# Fitting an antibody to a basic surface on an ArsR regulator

How should a binder meet a surface crowded with arginine? Each arginine offers a charge to pair with and a flat group to pack against, so acidic and bulky uncharged side chains are both candidates. Our target, an ArsR-family DNA-binding transcriptional regulator from Asanoa, poses this choice to an antibody Fv. All structures and outcomes here are model predictions, not experimental results.

Target: MTTMPQPSREQLDISRVLEALSNPIRQRVVAQLAATTDFRFTCGELLPDLPKSTATHHWRMLRDSGVVGVQRNGREFRAALRRDDLDARFPGLLDAVLTAVVPAHTELS

Starting design: VH: QVQLQQSGGGSVKPGGSLKLSCSASGFTSDDLLVSWVRQTPEKRLEWVASMDMDGETDYPDTVKGRFTISRDTVKNIVYLQMSSLRSEDTAMYYCVRHHGDEDYWGQGTTVTVSS VL: DVLLTQTPLSLPVSLGEQASISCRSSQSLLDKFGDTNLEWYLQKPGQSPKLLIYKASNRASGVPDRFSGSGSGTDFTLKISRVEAEDLGIYYCFQSISDPFTFGGGTKLEIK

Backbone model:
């Protein structure tokens, strides 16, 4: 598996992170990824019904901001939330977004 | 509907150059991965180039330094520049575009390298 | 490089018979997520290759259920339960776990 280019923890920028999290589609992806810390989801599984150009745009936004890491596994691309990096640089930010996107009462699976 | 149209093949002498093109309709953005796969006259399939969404390229040793994959994202065209061609490069060349868990293959373009 | 060895090279069959094609890998194709990165393609005469099976055993969209894939690790089999005329062509296995990506040598399915 090869990690795709991404900003280091020290390079994370609050304005870029907030821009990445400002869109409902990207918020849904982040909420799905929040249940895991590994690269189990393929990029195709997370945005299955979007036009291909739209899906690639969203993956660029999430990766370039540092919200999501992407790893190439052969010809597959898999994603994971960069929770530890986000929590270290912006304590409480990710949790506040997840609380707003995933209502607390329905989160209790 | 995604449609891939290939062009640019032909006959050339050893040491020559060709540039293959693969245009797409039905979507307008970068692929997660694009590849070129060739099929020899003996019907063997060989991967010969790939480029990811960041423009990072990869090649097998058999063509490294002679083949270059590139793209024009505005026109939605993927290219394969082939130089220093040899007789063993004679093949049908397919472009392959990878989107999520799907791939789309072009119709193929014939390249013949002979004296 | 991962070597994929297909057998047989040519498989003559009568229509309605079962066909079985083997692919053996020089190394395991199992990734750390439990997925086996082996695919099967069919190339019908005059056409580009088309995906039949992905991850060793999953049929691609539109592929009839007479096609089945099995195996794990290094040994894989594609079975066609009742061969039809539209199934004729060259079958390739393919791995994408390791660069460079590699194909098997192909198996030509043809009428006796």
């Amino acid at each position: 598996m090869t990690t795709m280019p991404q900003p280091s923890r020290e390079q994370l920028d609050i304005s870029r992170v907030l821009e990445a999290l400002s869109n409902p589609i990207r918020q849904r992806v982040v909420a799905q990824l929040a249940a895991t810390t590994d690269f189990r989801f393929t990029c195709g599984e997370l945005l299955p019904d979007l036009p291909k150009s739209t899906a690639t745009h969203h993956w660029r936004m999430l990766r370039d901001s540092g919200v999501v890491g992407v790893q190439r596994n052969g010809r597959e691309f898999r994603a994971a939330l960069r929770r530890d990096d986000l929590d270290a640089r912006f304590p409480g930010l990710l949790d506040a977004v997840l609380t707003a996107v995933v209502p607390a009462h329905t989160e209790l699976s | 509907q995604v449609q891939l149209q290939q062009s640019g093949g032909g006959s050339v002498k050893p040491g020559g150059s060709l540039k293959l093109s693969c245009s797409a309709s039905g979507f307008t953005s970068d692929d997660l991965l694009v590849s070129w796969v060739r099929q020899t006259p003996e019907k063997r399939l060989e991967w010969v180039a790939s480029m990811d969404m960041d423009g990072e390229t990869d090649y097998p040793d058999t063509v490294k330094g002679r083949f270059t994959i590139s793209r024009d994202t505005v026109k939605n065209i993927v290219y394969l520049q082939m130089s220093s061609l040899r007789s063993e490069d004679t093949a049908m060349y397919y472009c392959v575009r990878h989107h999520g868990d799907e791939d789309y293959w072009g119709q193929g373009t014939t390249v013949t390298v002979s004296s | 490089d991962v070597l994929l060895t297909q057998t047989p090279l040519s498989l003559p069959v009568s229509l309605g018979e079962q066909a079985s094609i083997s692919c053996r890998s020089s190394q395991s194709l199992l990734d750390k997520f439990g997925d086996t990165n082996l695919e099967w393609y069919l190339q019908k005469p005059g056409q580009s290759p088309k995906l039949l099976i992905y991850k060793a055993s999953n049929r691609a969209s539109g592929v009839p259920d007479r096609f089945s894939g099995s195996g794990s690790g290094t040994d894989f089999t594609l079975k066609i339960s009742r061969v039809e005329a539209e199934d004729l062509g060259i079958y390739y296995c393919f791995q994408s776990i390791s660069d460079p990506f590699t194909f098997g040598g192909g198996t030509k399915l043809e009428i006796k």

H: and L: mark the antibody's heavy and light chains, each numbered sequentially; residues without a prefix belong to the target. Each trial modifies the working design, the best so far, and is compared with it.

## Trial 1: H:L32→F + L:F33→D

H:L32 in CDR-H1 packs against F77, and L:F33 in CDR-L1 against M1, F39, R40 and R78. Upon these substitutions, the complex is predicted to form less readily. No reliable pose emerges. Losing the light-chain ring may be costly, but the two effects cannot be separated.

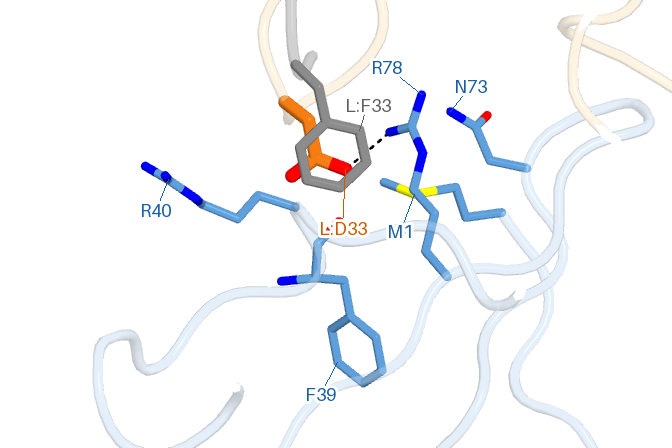
L:F33→D near F39, R40 and R78, with the old side chain gray, the new one orange and target residues blue. These views use one predicted model apiece and draw its polar contacts as dashes; the text counts only contacts that most of the models share.

## Trial 2: H:D58→Y

H:D58 in CDR-H2 makes no lasting target contact. The binder carrying tyrosine outperforms the working design in predicted binding. H:Y58 lies against R72, and H:M53 gains contact with F77. The ring probably helps by covering an arginine that aspartate left unused. We keep it.

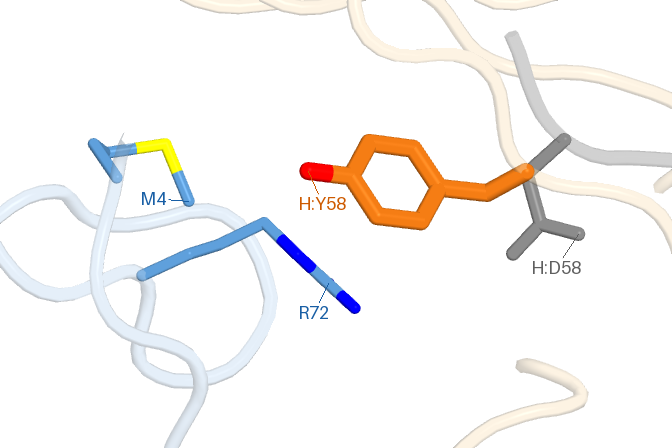
H:D58→Y with M4 and R72.

## Trial 3: H:E56→Y + L:D31→Y + L:F33→H + L:F94→L

H:E56 has no regular partner, L:D31 hydrogen-bonds to N73, L:F33 covers the patch around F39, and L:F94 touches R75. The computed call is far worse. The pose is uncertain; disturbing several light-chain contacts at once may be responsible.

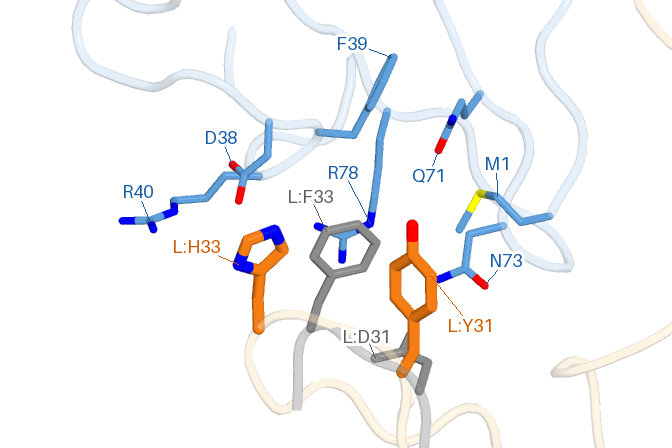
L:F33→H + L:D31→Y beside F39, R40, N73 and R78.

## Trial 4: H:E56→W + L:F33→I + L:E39→Q + L:S96→E

Besides the unengaged H:E56 and the L:F33 ring, this trial alters two neighbors of R75: L:E39 forms a salt bridge with it, and L:S96 packs against it. The set renders the binder much less potent in the prediction. No dependable pose remains. Neutralizing L:E39 is one plausible cause among several.

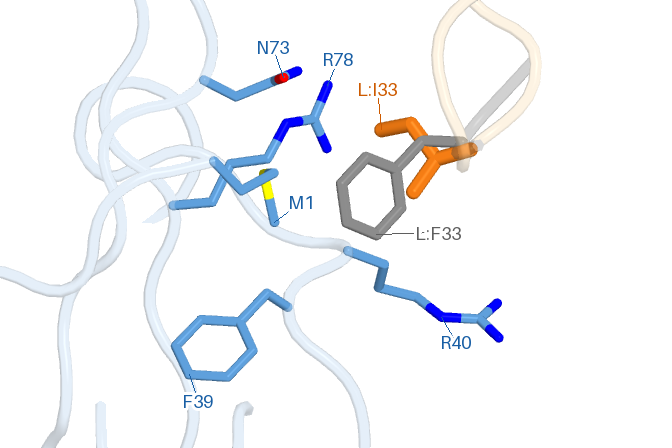
L:F33→I overlaid on the earlier pose, near F39, R40 and R78.

## Trial 5: H:D103→K

H:D103 in CDR-H3 also forms a salt bridge with R75. The binder with lysine should bind far less avidly, according to the model. Its placement is unresolved, but the likely reason is simple: charge reversal turns attraction to R75 into repulsion.

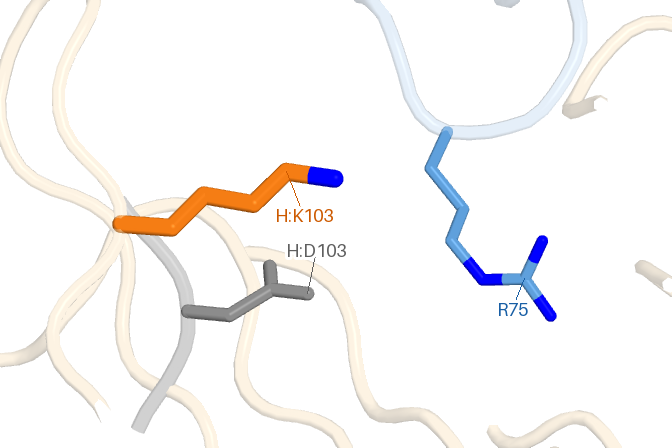
H:D103→K with R75.

## Trial 6: H:D54→R + L:K32→I

H:D54 in CDR-H2 pairs with R63, while L:K32 only grazes M1. If we introduce both substitutions, we expect much looser binding. The model cannot settle on a pose. Arginine facing R63 is a suspect, though it is not tested alone.

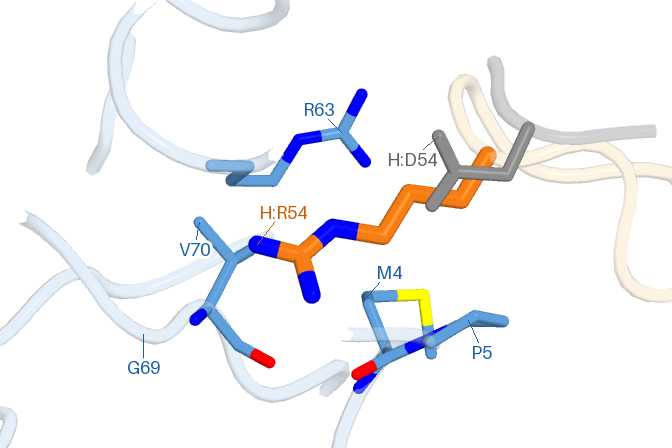
H:D54→R overlaid on the earlier pose, near P5, R63 and V70.

## Trial 7: H:E56→L

H:E56 still lacks a steady partner. Upon substitution with leucine, the complex is predicted to form about as readily. H:L56 just brushes P5, apparently too little to matter. Glutamate stays.

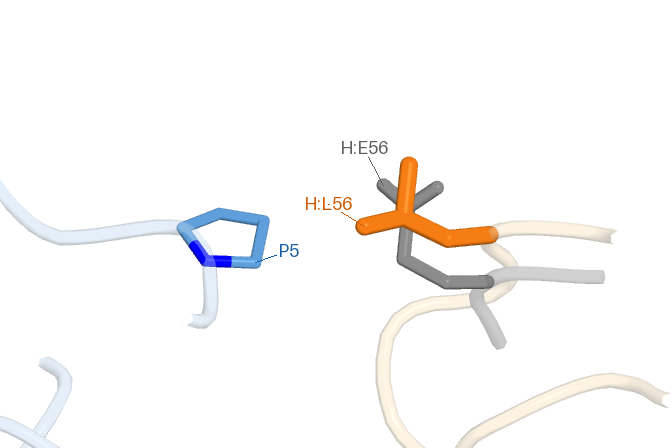
H:E56→L with P5.

## Trial 8: L:D35→L

L:D35 in CDR-L1 forms a salt bridge with R78 but sits near the like-charged E76. The leucine variant underperforms the working design in predicted binding. Although its pose is unclear, this suggests that the salt bridge outweighs the repulsion.

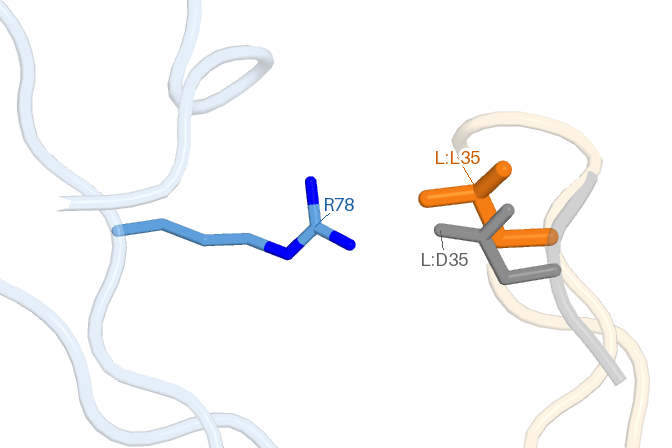
L:D35→L with R78.

## Trial 9: H:F27→L + H:D30→P + L:F33→M + L:D99→W

H:F27 has no consistent target contact. H:D30 pairs with R60, L:D99 pairs with R72, and L:F33 rests on its usual patch. The predicted call is far worse. There is no trustworthy pose, and the lost acids, the lost ring or proline's backbone constraint could each contribute.

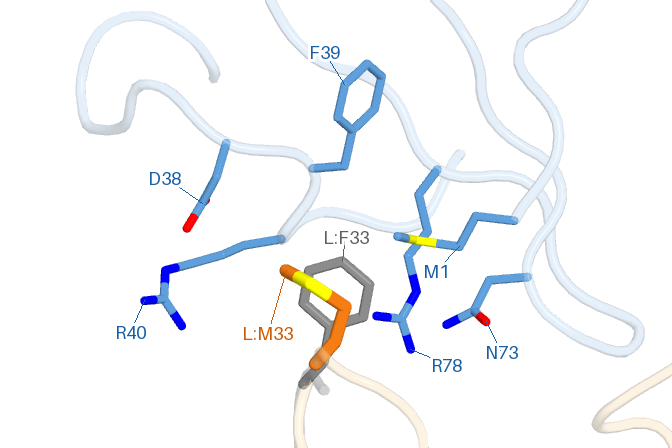
L:F33→M beside M1, F39, R40 and R78.

## Trial 10: L:D31→Y + L:K32→M + L:F33→M + L:S96→Y

These consecutive CDR-L1 residues meet N73, M1 and the F39 patch, respectively, while L:S96 in CDR-L3 meets R75. The substitutions render the binder far less potent at modelled binding. Without a credible pose, we cannot tell whether the rebuilt loop or the bulk near R75 matters more.

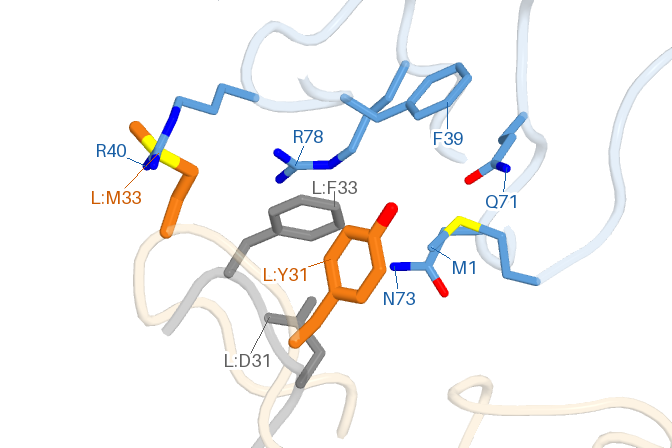
L:F33→M + L:D31→Y beside F39, R40, N73 and R78.

## Trial 11: H:D54→N + L:F33→Y

H:D54 holds R63 by a salt bridge, and L:F33 contacts M1, F39, R40 and R78. This variant is expected to bind more avidly than the working design. H:N54 hydrogen-bonds to R63, and L:Y33 retains F39, R40 and R78 while trading M1 for N73. H:M53 also reaches V70, and an unfavorable approach between H:R71 and R60 disappears. Both substitutions preserve shape, which may let the interface adjust without losing its anchors. We carry both forward, with credit undivided.

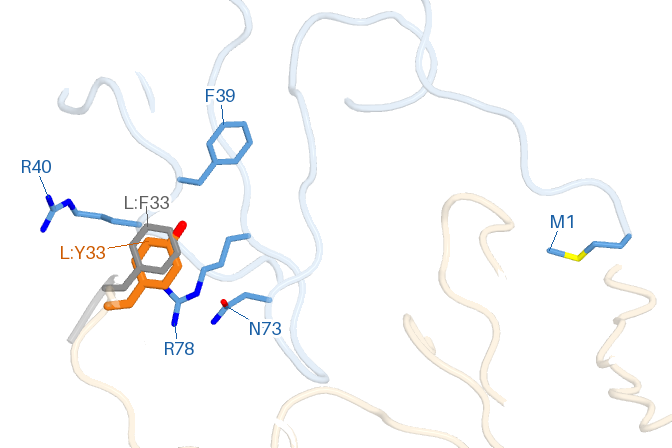
L:F33→Y among F39, R40, N73 and R78.

## Trial 12: L:Y33→V

L:Y33 spans F39, R40, N73 and R78. If we introduce valine, the prediction is much looser binding. L:V33 scarcely reaches those residues. In the heavy chain, H:L32 loses F77, and contact with T56 passes from H:D30 to H:D31. This lone substitution suggests that the patch needs a broad ring, beyond mere hydrophobicity.

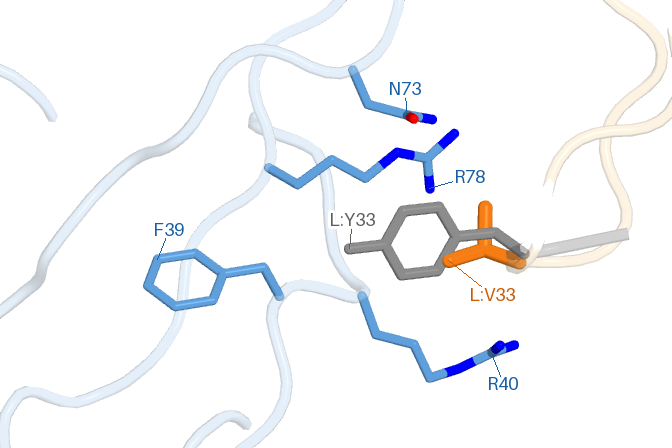
L:Y33→V with F39, R40, N73 and R78.

## Trial 13: L:D35→Y

L:D35 again pairs with R78, close to E76. Upon the change to tyrosine, the modelled complex forms less readily. L:Y35 packs against R78, while L:F94 loses R75. Together with leucine, this implies that packing does not replace the negative charge here.

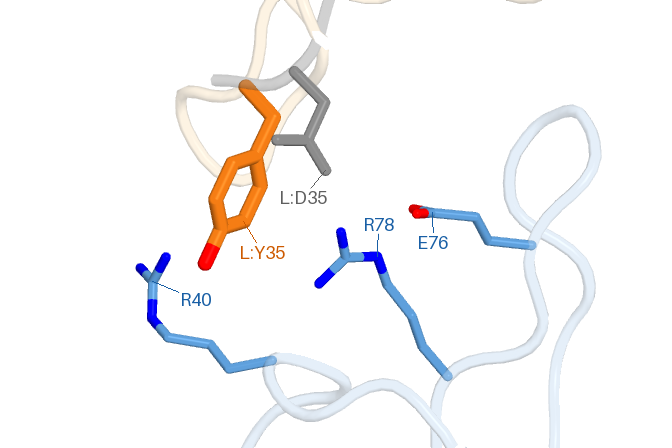
L:D35→Y with R40, E76 and R78.

## Trial 14: H:N54→R + L:Y33→D

H:N54 hydrogen-bonds to R63, and L:Y33 covers the F39 patch. The binder carrying this pair falls short of the working design in predicted binding. H:R54 contacts Q6 and V70, bonding to the V70 backbone, and L:D33 forms a salt bridge with R78. However, heavy-chain packing on K52, T56 and F77 is lost. The new polar contacts apparently do not repay the lost packing.

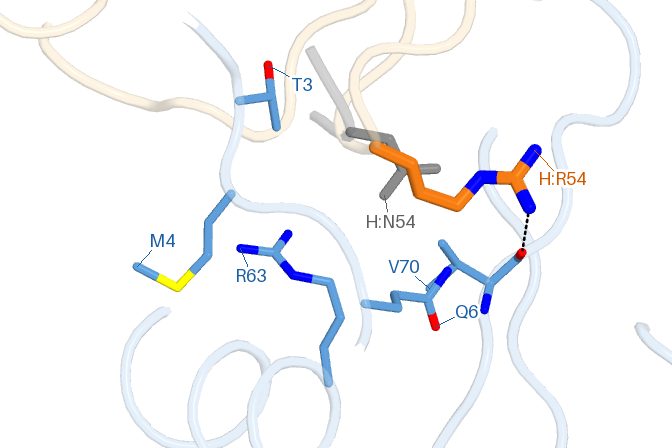
H:N54→R near Q6, R63 and V70.

## Trial 15: L:S96→I

L:S96 lies against R75. The computed call for isoleucine is better. L:I96 packs on G74 and R75, and a backbone hydrogen bond links it to R72. R75 exchanges its contacts with H:L33 and H:H98 for backbone hydrogen bonds involving H:G100 and H:E102, while H:L33 meets R72. The branched side chain probably seats this target turn more snugly. It joins the working design.

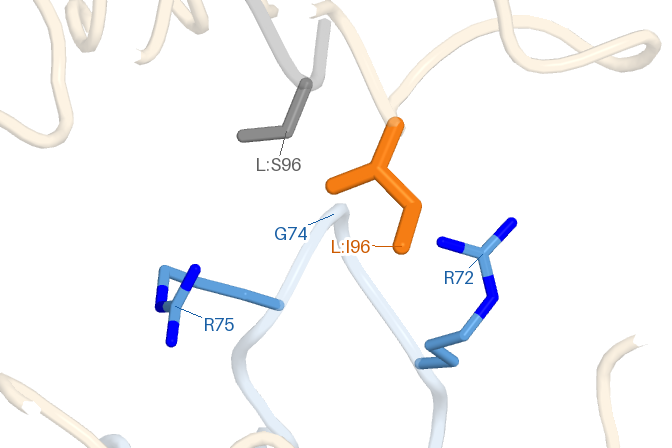
L:S96→I with R72, G74 and R75.

## Trial 16: H:D30→I

H:D30 in CDR-H1 now only skims K52 and T56. Isoleucine leaves the binder's predicted potency about unchanged. H:I30 finds no stable partner, though H:M53 gains R63 and H:R71 gains T3. The position seems to contribute little in this pose, and aspartate stays.

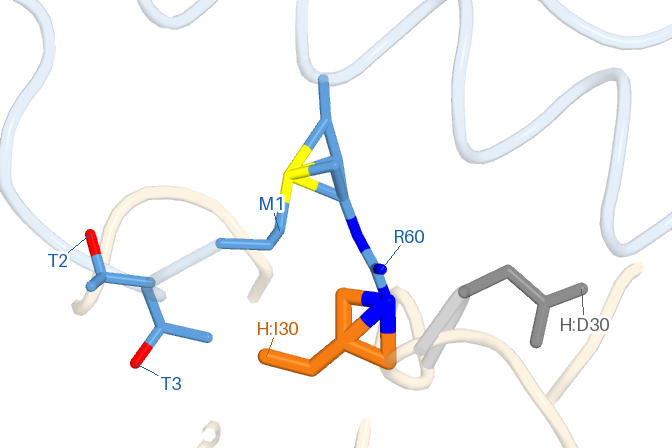
H:D30→I with the old binder overlaid on the new pose, near T3 and R60.

## Trial 17: H:L32→W + H:N54→F + H:E102→D + L:F101→W

H:L32 hardly touches F77, and H:N54 hydrogen-bonds to Q6, R63 and the V70 backbone. H:E102 has a salt bridge with K52 and a backbone hydrogen bond to R75, while L:F101 packs on R72. By prediction, this variant should bind more avidly.

The pose shifts. H:W32 packs against C43, G44, K52, W59 and F77 and hydrogen-bonds to T56. H:F54 covers W59, R60, R63 and V70, and H:M53 exchanges V70 for T56, W59 and R60. H:D102 and L:W101 make only faint contacts, H:L33 leaves R72, and H:Y58 loses its hydrogen bond to that residue. Aromatic packing around W59 likely drives the gain, but no substitution is isolated. We keep all four.

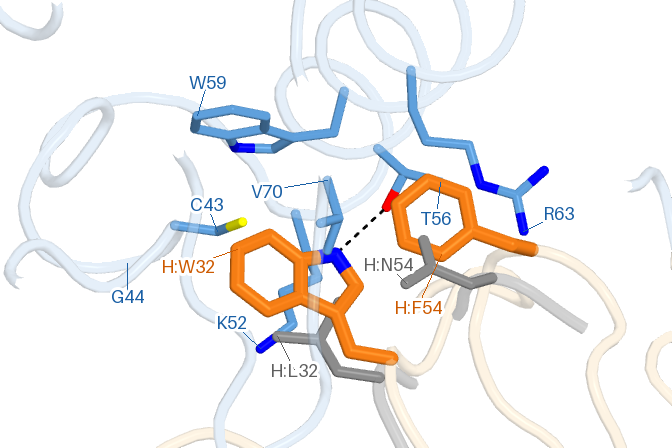
H:N54→F + H:L32→W with the old binder overlaid on the new pose, near K52, T56, W59, R63 and V70.

## The resulting design

Trial 17 gives the best design, with a confidently modelled interface and far better predicted binding than the start. It carries H:L32→W + H:D54→F + H:D58→Y + H:E102→D + L:F33→Y + L:S96→I + L:F101→W.

Final design: VH: QVQLQQSGGGSVKPGGSLKLSCSASGFTSDDWLVSWVRQTPEKRLEWVASMDMFGETYYPDTVKGRFTISRDTVKNIVYLQMSSLRSEDTAMYYCVRHHGDDDYWGQGTTVTVSS VL: DVLLTQTPLSLPVSLGEQASISCRSSQSLLDKYGDTNLEWYLQKPGQSPKLLIYKASNRASGVPDRFSGSGSGTDFTLKISRVEAEDLGIYYCFQIISDPWTFGGGTKLEIK

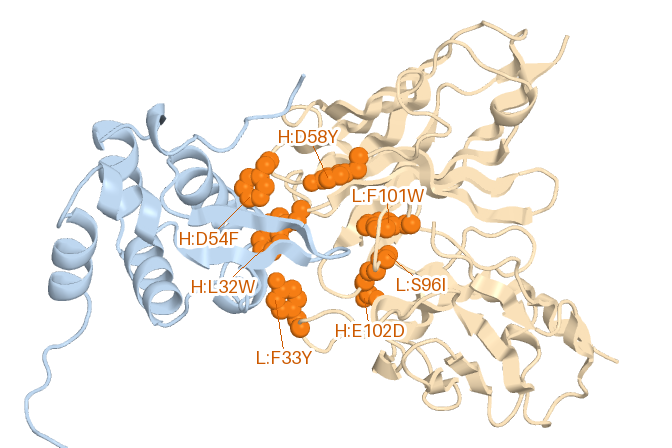
The whole final complex, with the target pale blue, the binder pale orange and side chains that differ from the start as orange spheres.

## What this target wants

The predictions favor acids at specific arginines. H:D103 facing R75 and L:D35 facing R78 have the most direct support. L:E39 at R75, L:D99 at R72 and the L:D31 hydrogen bond to N73 also persist, though none is tested alone.

Elsewhere they favor broad packing: phenylalanine or tyrosine at L:33 over F39, R40 and R78, tyrosine at H:58 against R72, and isoleucine at L:96 against G74 and R75. H:W32 and H:F54 appear to suit the helical face around W59, as part of a combined change.

They disfavor a positive charge at H:103, leucine or tyrosine at L:35, and a small side chain at L:33. Adding hydrophobicity at H:30 or H:56, where the new side chain finds little to touch, brings no predicted benefit.